# Designing a minibinder against an MPN domain

The target is an MPN domain-containing protein from unclassified Betaproteobacteria, and the sequence used may be just one domain of it.

Target sequence: MTVRLPRNLRHALEAWAREDYPQEACGVLIGRQTGTEVAISDVVRGRNLNTERAPDRFELDPQDLLRAEERALSLGLDVVGIWHTHPDHPARPSETDRAHAWEAWIYLIVPVRKDEVGEPRAWRLNRNGFAEKELKS

The site includes a helical stretch of the target bearing P62, L65, L66, E69, E70 and L73. Around it lie loop residues F58, E59 and L60, along with I82, H100, W102 and W105. The binder has 82 residues and meets this surface mainly through its helices 2 and 3 and the loop before helix 3.

Starting binder: MSFPEKLINHLKELHDGFISGKITKIEALKKLIEFLEKNKEDMKGNKEDSIEIEVDGKTFVIPLKPRPPGSVIMFLIVLLSQ

Co-folded model of the target and the binder:
């Protein structure tokens, strides 16, 4: 399985990660799965309602989930996953992420430090936990 | 009735309404957001870490802590996309 993230969308995520640092940013991935590929066509910037400093605890505003679903439907696409940033932590899912994950969705994690946004990593839940997926442009 | 029981019943009603064509997916999501707002205090007082719901012969586990509104909305999006 591969996940495609166009460069312009990656740049948008990087910009949002920088803007929100040191706070965790989050949002929604819009696209479509075709066979063994998930193509991301749009990214939605959400509001993280969690003000706590736990690295594995973001709370995406329900209105942003609704807005993302509305946009996906208007484009003839689907919500295919969630993205969020990890300020000063690796781009790996936490135990909390595992407990809240849906097997149908991609989880895209963007590591960010004060002056640097790291390489995003894509994950999908299976029976043995999260498995990393190849991320392509 | 407990918050977990009210939530399970409401999710089943939304699913049935969508499958029968009485409501759209967006209408179902809006109704769920409204339900969660109306039951905000019961949700805060809830002690269950998760609930189990059976829909169309499939069993799902929905986490209720620490973030029930997001998790529940995400579940409905997934459920109604099948």

All structures and effects on binding here are computed by a model, and none is measured. Each trial makes one or two substitutions in the incumbent, the best design so far, and is compared with it.

## Helix 2 and the loop before helix 3

The binder's K30 rests against the target's L66. In the computational model, does K to E at position 30 tighten or loosen the complex?

It loosens it. The glutamate still lies on L66 but brings a negative charge near the target's E70, so repulsion is a likely cause. The binder's R67 and V78 also lose their packing against the target's E59 and W102, respectively. The starting design remains the incumbent.

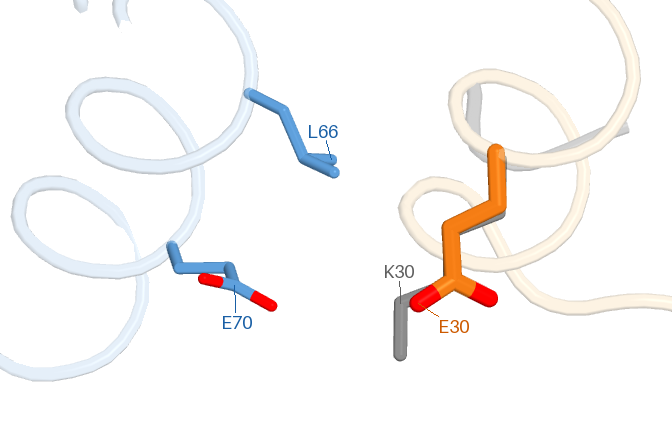
K to E at position 30, with the old side chain in gray, the new one in orange and the target's L66 and E70 in blue. Only one of the repeated predictions is pictured each time, with dashes for its possible hydrogen bonds; the discussion ignores those that don't recur across predictions.

The binder's K25 packs against the target's E69 and forms a salt bridge with it, while its K65 makes a backbone hydrogen bond to the target's H100. Do K to H at position 25 and K to T at position 65 together help or harm predicted binding?

They harm it greatly, and both are dropped. H25 keeps the packing but offers a hydrogen bond in place of the salt bridge, and T65 only grazes the target's A99 and H100. The binder's R67 also comes near the like-charged R57 of the target. Either substitution could be responsible.

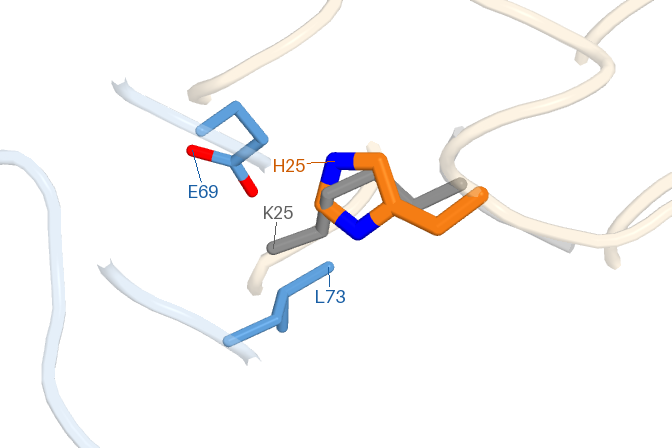
K to H at position 25, beside the target's E69 and L73.

The binder's S71 only brushes the target's H100 and W102. Does S to I at position 71, combined with K to N at the salt-bridging position 25, strengthen or weaken the modelled complex?

The pair weakens it and is discarded. I71 now packs against both rings, while N25 keeps only a hydrogen bond to the target's E69. The lost charge pair may outweigh the added packing, though the two effects cannot be separated.

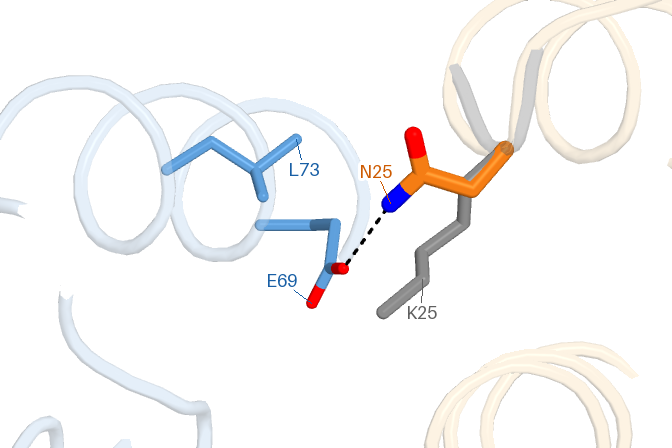
K to N at position 25, near the target's E69 and L73.

The binder's I33 sits on the target's P62 and L66. Its R67 lies along the target's R57, F58 and E59 and hydrogen-bonds to the backbone of D56 and F58. Would I to R at position 33 with R to H at position 67 hurt how this binder sticks?

Yes, the pair is predicted to hurt badly, so the incumbent stays. R33 loses P62, and the binder's I26 comes off L66. H67 packs and hydrogen-bonds with E59 alone. Two regions are disturbed at once, so neither substitution can take all the blame.

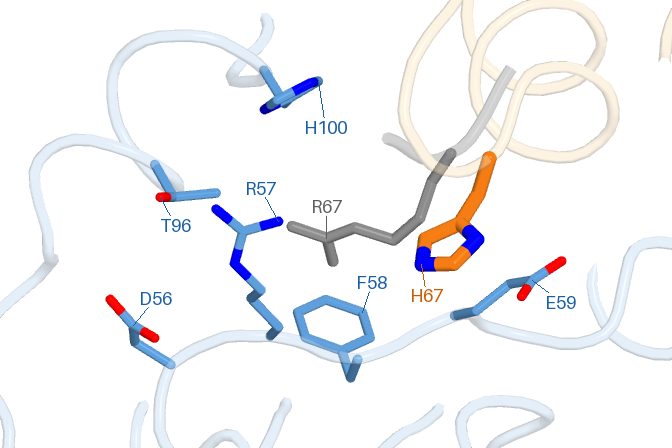
R to H at position 67, with the target's D56, R57, F58, E59 and H100.

Would K to Q at position 25 alone, replacing the lysine paired with the target's E69, make a stronger or a weaker candidate?

Weaker, the model suggests, and the lysine stays. Glutamine hydrogen-bonds to E69 but loses both the salt bridge and the packing. With no second substitution involved, this suggests that a neutral hydrogen bond is a poor replacement for what lysine supplies.

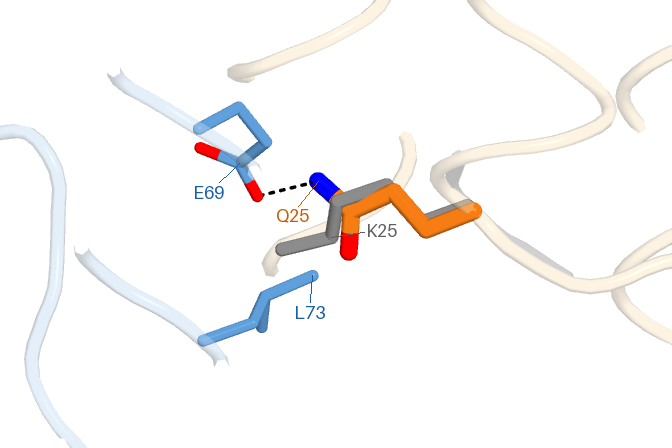
K to Q at position 25, next to the target's E69 and L73.

## The loop and helix 3

The binder's M74 nestles among the target's L65, I82, W102 and W105, and its R67 runs along target residues 56 to 59. In the model, do R to Q at position 67 and M to K at position 74 tighten or loosen the complex?

They loosen it, and neither is kept. Q67 gives up the backbone hydrogen bonds and makes only glancing contact. K74 retains L65, I82 and W105 but loses W102. Putting a charge in hydrophobic surroundings is probably costly, although either change may contribute.

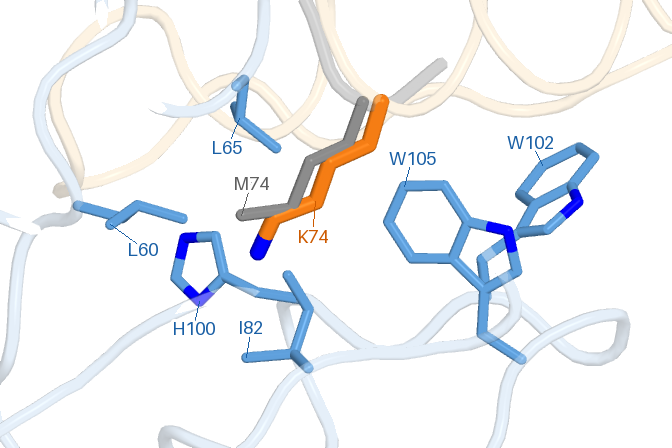
M to K at position 74, among the target's L65, I82, W102 and W105.

The binder's P69, in helix 3, hardly reaches the target's P62. Does P to E at position 69 help or harm predicted binding?

It helps, and this variant becomes the incumbent. The new glutamate packs against P62, and the binder's M74 gains contact with the target's L60. The glutamate also sits near the target's E59, so charge does not explain the gain. Removing a rigid proline may let the helix settle more closely.

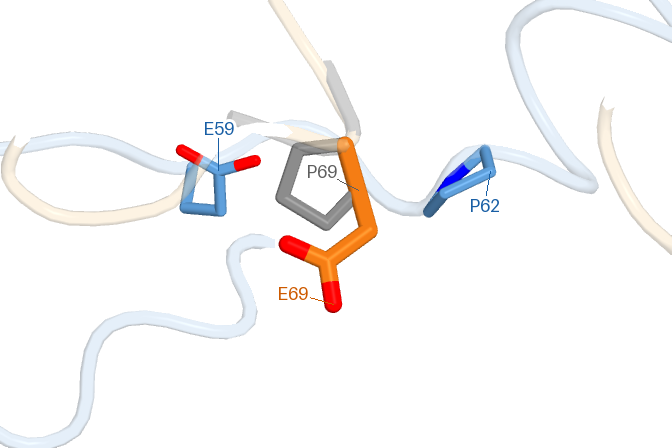
P to E at position 69, beside the target's E59 and P62.

In this incumbent, the binder's R67 simply lies against the target's E59. Does R to K at position 67 strengthen or weaken the modelled complex?

It does neither to any clear degree, and arginine stays. Lysine keeps the packing and adds a salt bridge with E59. An ion pair exposed to water often gains little, which may be the case here.

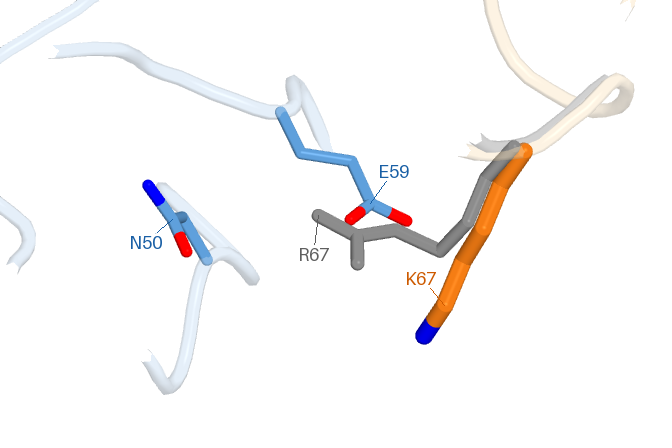
R to K at position 67, with the target's N50 and E59.

The binder's M74 now touches the target's L60, L65, I82, W102 and W105. Would M to V at position 74 hurt how the binder sticks?

Yes, it is predicted to hurt a great deal, and methionine is retained. Valine keeps L65 and the tryptophans but loses L60 and I82. Being hydrophobic appears insufficient without the reach of methionine's long, flexible side chain.

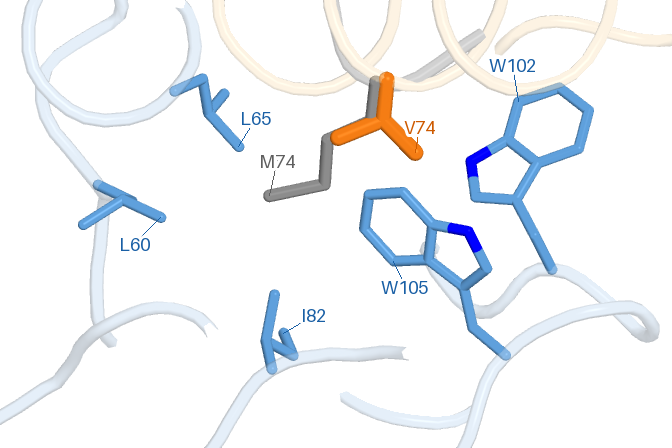
M to V at position 74, surrounded by the target's L60, L65, I82, W102 and W105.

## The face of helix 2 and the tryptophan patch

Would K to A at position 25, which trims away the side chain bridging to the target's E69, give a stronger or a weaker candidate?

Weaker, by prediction, so the incumbent holds. Alanine scarcely meets the target's E69 and L73. The binder's I73 picks up the target's P62, but that apparently cannot repay the lost salt bridge and packing.

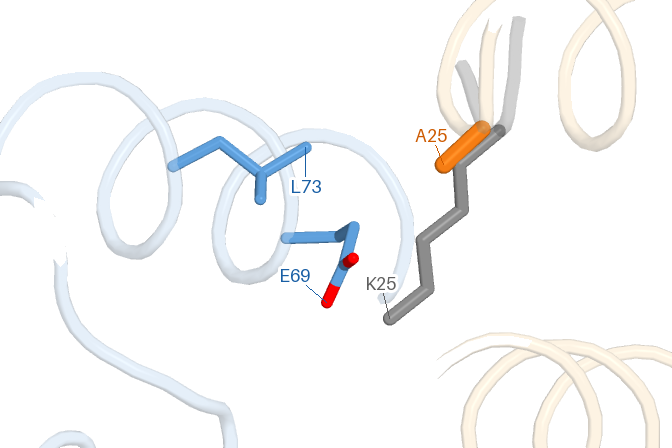
K to A at position 25, opposite the target's E69 and L73.

The binder's I33 covers the target's P62 and L66. In the model, does I to S at position 33 tighten or loosen the complex?

It loosens it, and isoleucine stays. Serine only skims the target's Q63 and L66. The binder's I26 and K30 lose L66, and its M74 loses L60, although its I77 gains the target's E69. Isoleucine's bulk seems to help seat neighbouring residues too.

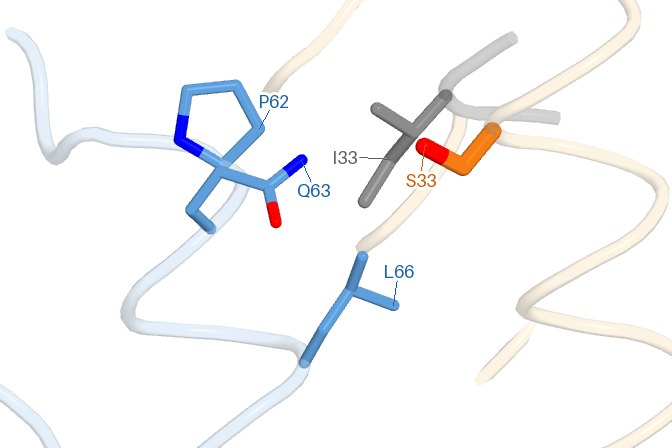
I to S at position 33, with the target's P62, Q63 and L66.

The binder's K25 pairs with the target's E69, and its M74 fills the hydrophobic patch beside W102 and W105. Do K to Y at position 25 and M to Q at position 74 help or harm predicted binding?

They harm it severely and are set aside. Y25 packs and hydrogen-bonds with E69 but cannot form the salt bridge. Q74 contacts both tryptophans and hydrogen-bonds to W102, yet leaves the target's L60, L65 and I82. Both losses echo earlier trials, though their shares are unknown.

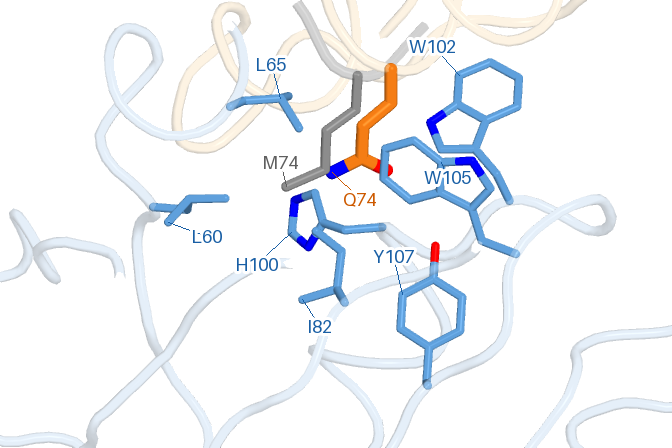
M to Q at position 74, amid the target's L60, L65, I82, W102 and W105.

The binder's L29 lies against the target's L66 and E69. Does L to Q at position 29 strengthen or weaken the modelled complex?

It weakens it sharply, so leucine remains. Glutamine still touches L66 and hydrogen-bonds to E69, but the binder's K25 loses its salt bridge and packing there, and its I26 leaves L66. The polar newcomer may displace the lysine, and fresh contacts from the binder's I73 and I77 do not appear to compensate.

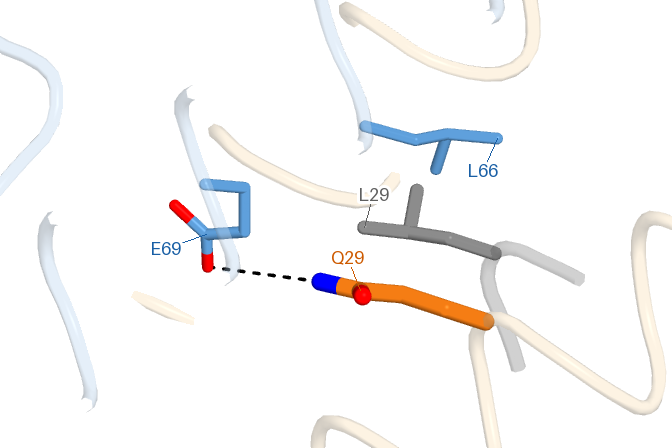
L to Q at position 29, against the target's L66 and E69.

Would I to V at position 33, removing one carbon from the side chain on the target's P62 and L66, hurt how the binder sticks?

Yes, the predicted loss is large, and the incumbent is unchanged. Like serine, valine makes only faint contact with the target's Q63 and L66, and the binder's I26 again loses L66. The fit seems to need isoleucine's size and shape. The contacts do not explain why valine suffers more than serine.

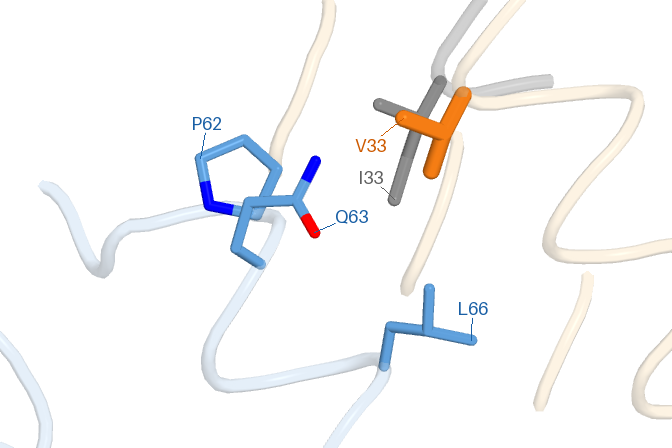
I to V at position 33, near the target's P62, Q63 and L66.

## The first turn of helix 3

The binder's G70 just grazes the target's L65, and its V72 has no lasting contact with the target. Would G to S at position 70 with V to A at position 72 make a stronger or a weaker candidate?

Stronger, the model suggests, and both substitutions enter the new incumbent. S70 hydrogen-bonds to the backbone of the target's L60, while A72 stays clear of the target. That bond is a plausible cause, but alanine also suits a helix better than valine does, and neither change is tested alone.

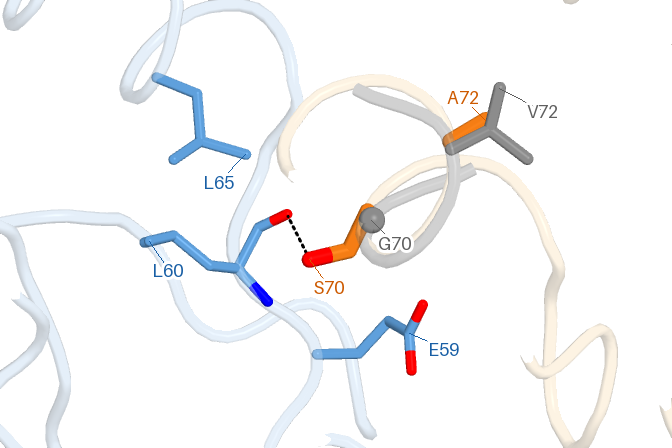
G to S at position 70 and V to A at position 72, with the target's E59, L60 and L65.

The binder's S71 lightly touches the target's H100 and W102. In the model, does S to N at position 71 tighten or loosen the complex?

Neither; the result is about the same, and serine stays. Asparagine only brushes W102. The binder's R67 gains a salt bridge with the target's E59, while its S70 loses the bond to L60 and its M74 loses I82. These shifts may roughly cancel.

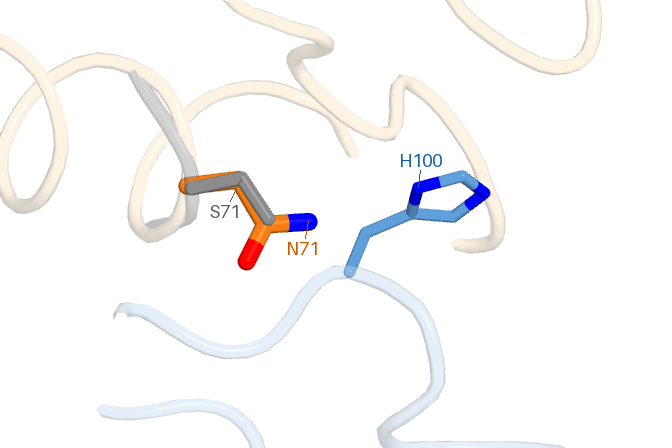
S to N at position 71, beside the target's H100.

## The whole interface

The best design overall carries P to E at position 69, G to S at position 70 and V to A at position 72. It is predicted to bind better than the starting design, and its interface is modelled with confidence.

Final binder: MSFPEKLINHLKELHDGFISGKITKIEALKKLIEFLEKNKEDMKGNKEDSIEIEVDGKTFVIPLKPRPESSAIMFLIVLLSQ

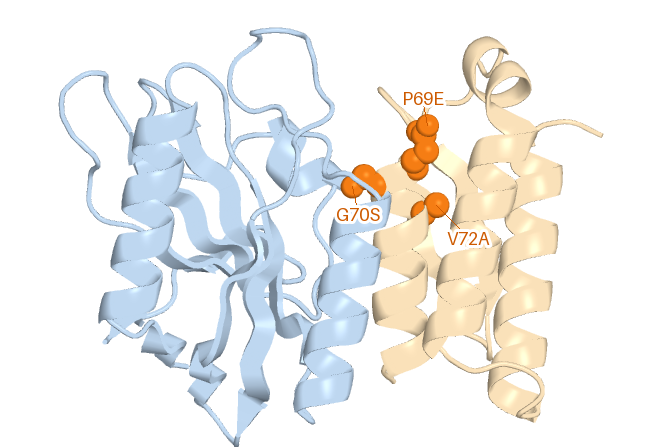
The final complex, with the target in pale blue, the binder in pale orange and the side chains that differ from the start as orange spheres.

Along helix 2, the predictions favor lysine at binder position 25, paired with the target's E69, over every replacement tried. They favor leucine at 29 and isoleucine at 33, which join the binder's I26 in covering the target's L66. At position 30, lysine is preferred to an acid that would sit near the target's E70.

On helix 3, they favor a long, uncharged, hydrophobic side chain at position 74, where methionine reaches the target's L60, L65, I82, W102 and W105. The binder's I73, F75, I77 and V78 extend that contact, though they are never varied. Glutamate is preferred to proline at binder position 69, and serine at 70, bonded to the target's backbone, is favored together with alanine at 72. Lysine at 67 and asparagine at 71 make little difference.

The predictions argue against shortening the hydrophobic side chains at binder positions 33 and 74, making position 29 or 33 polar, or trading the salt bridge at position 25 for a neutral hydrogen bond.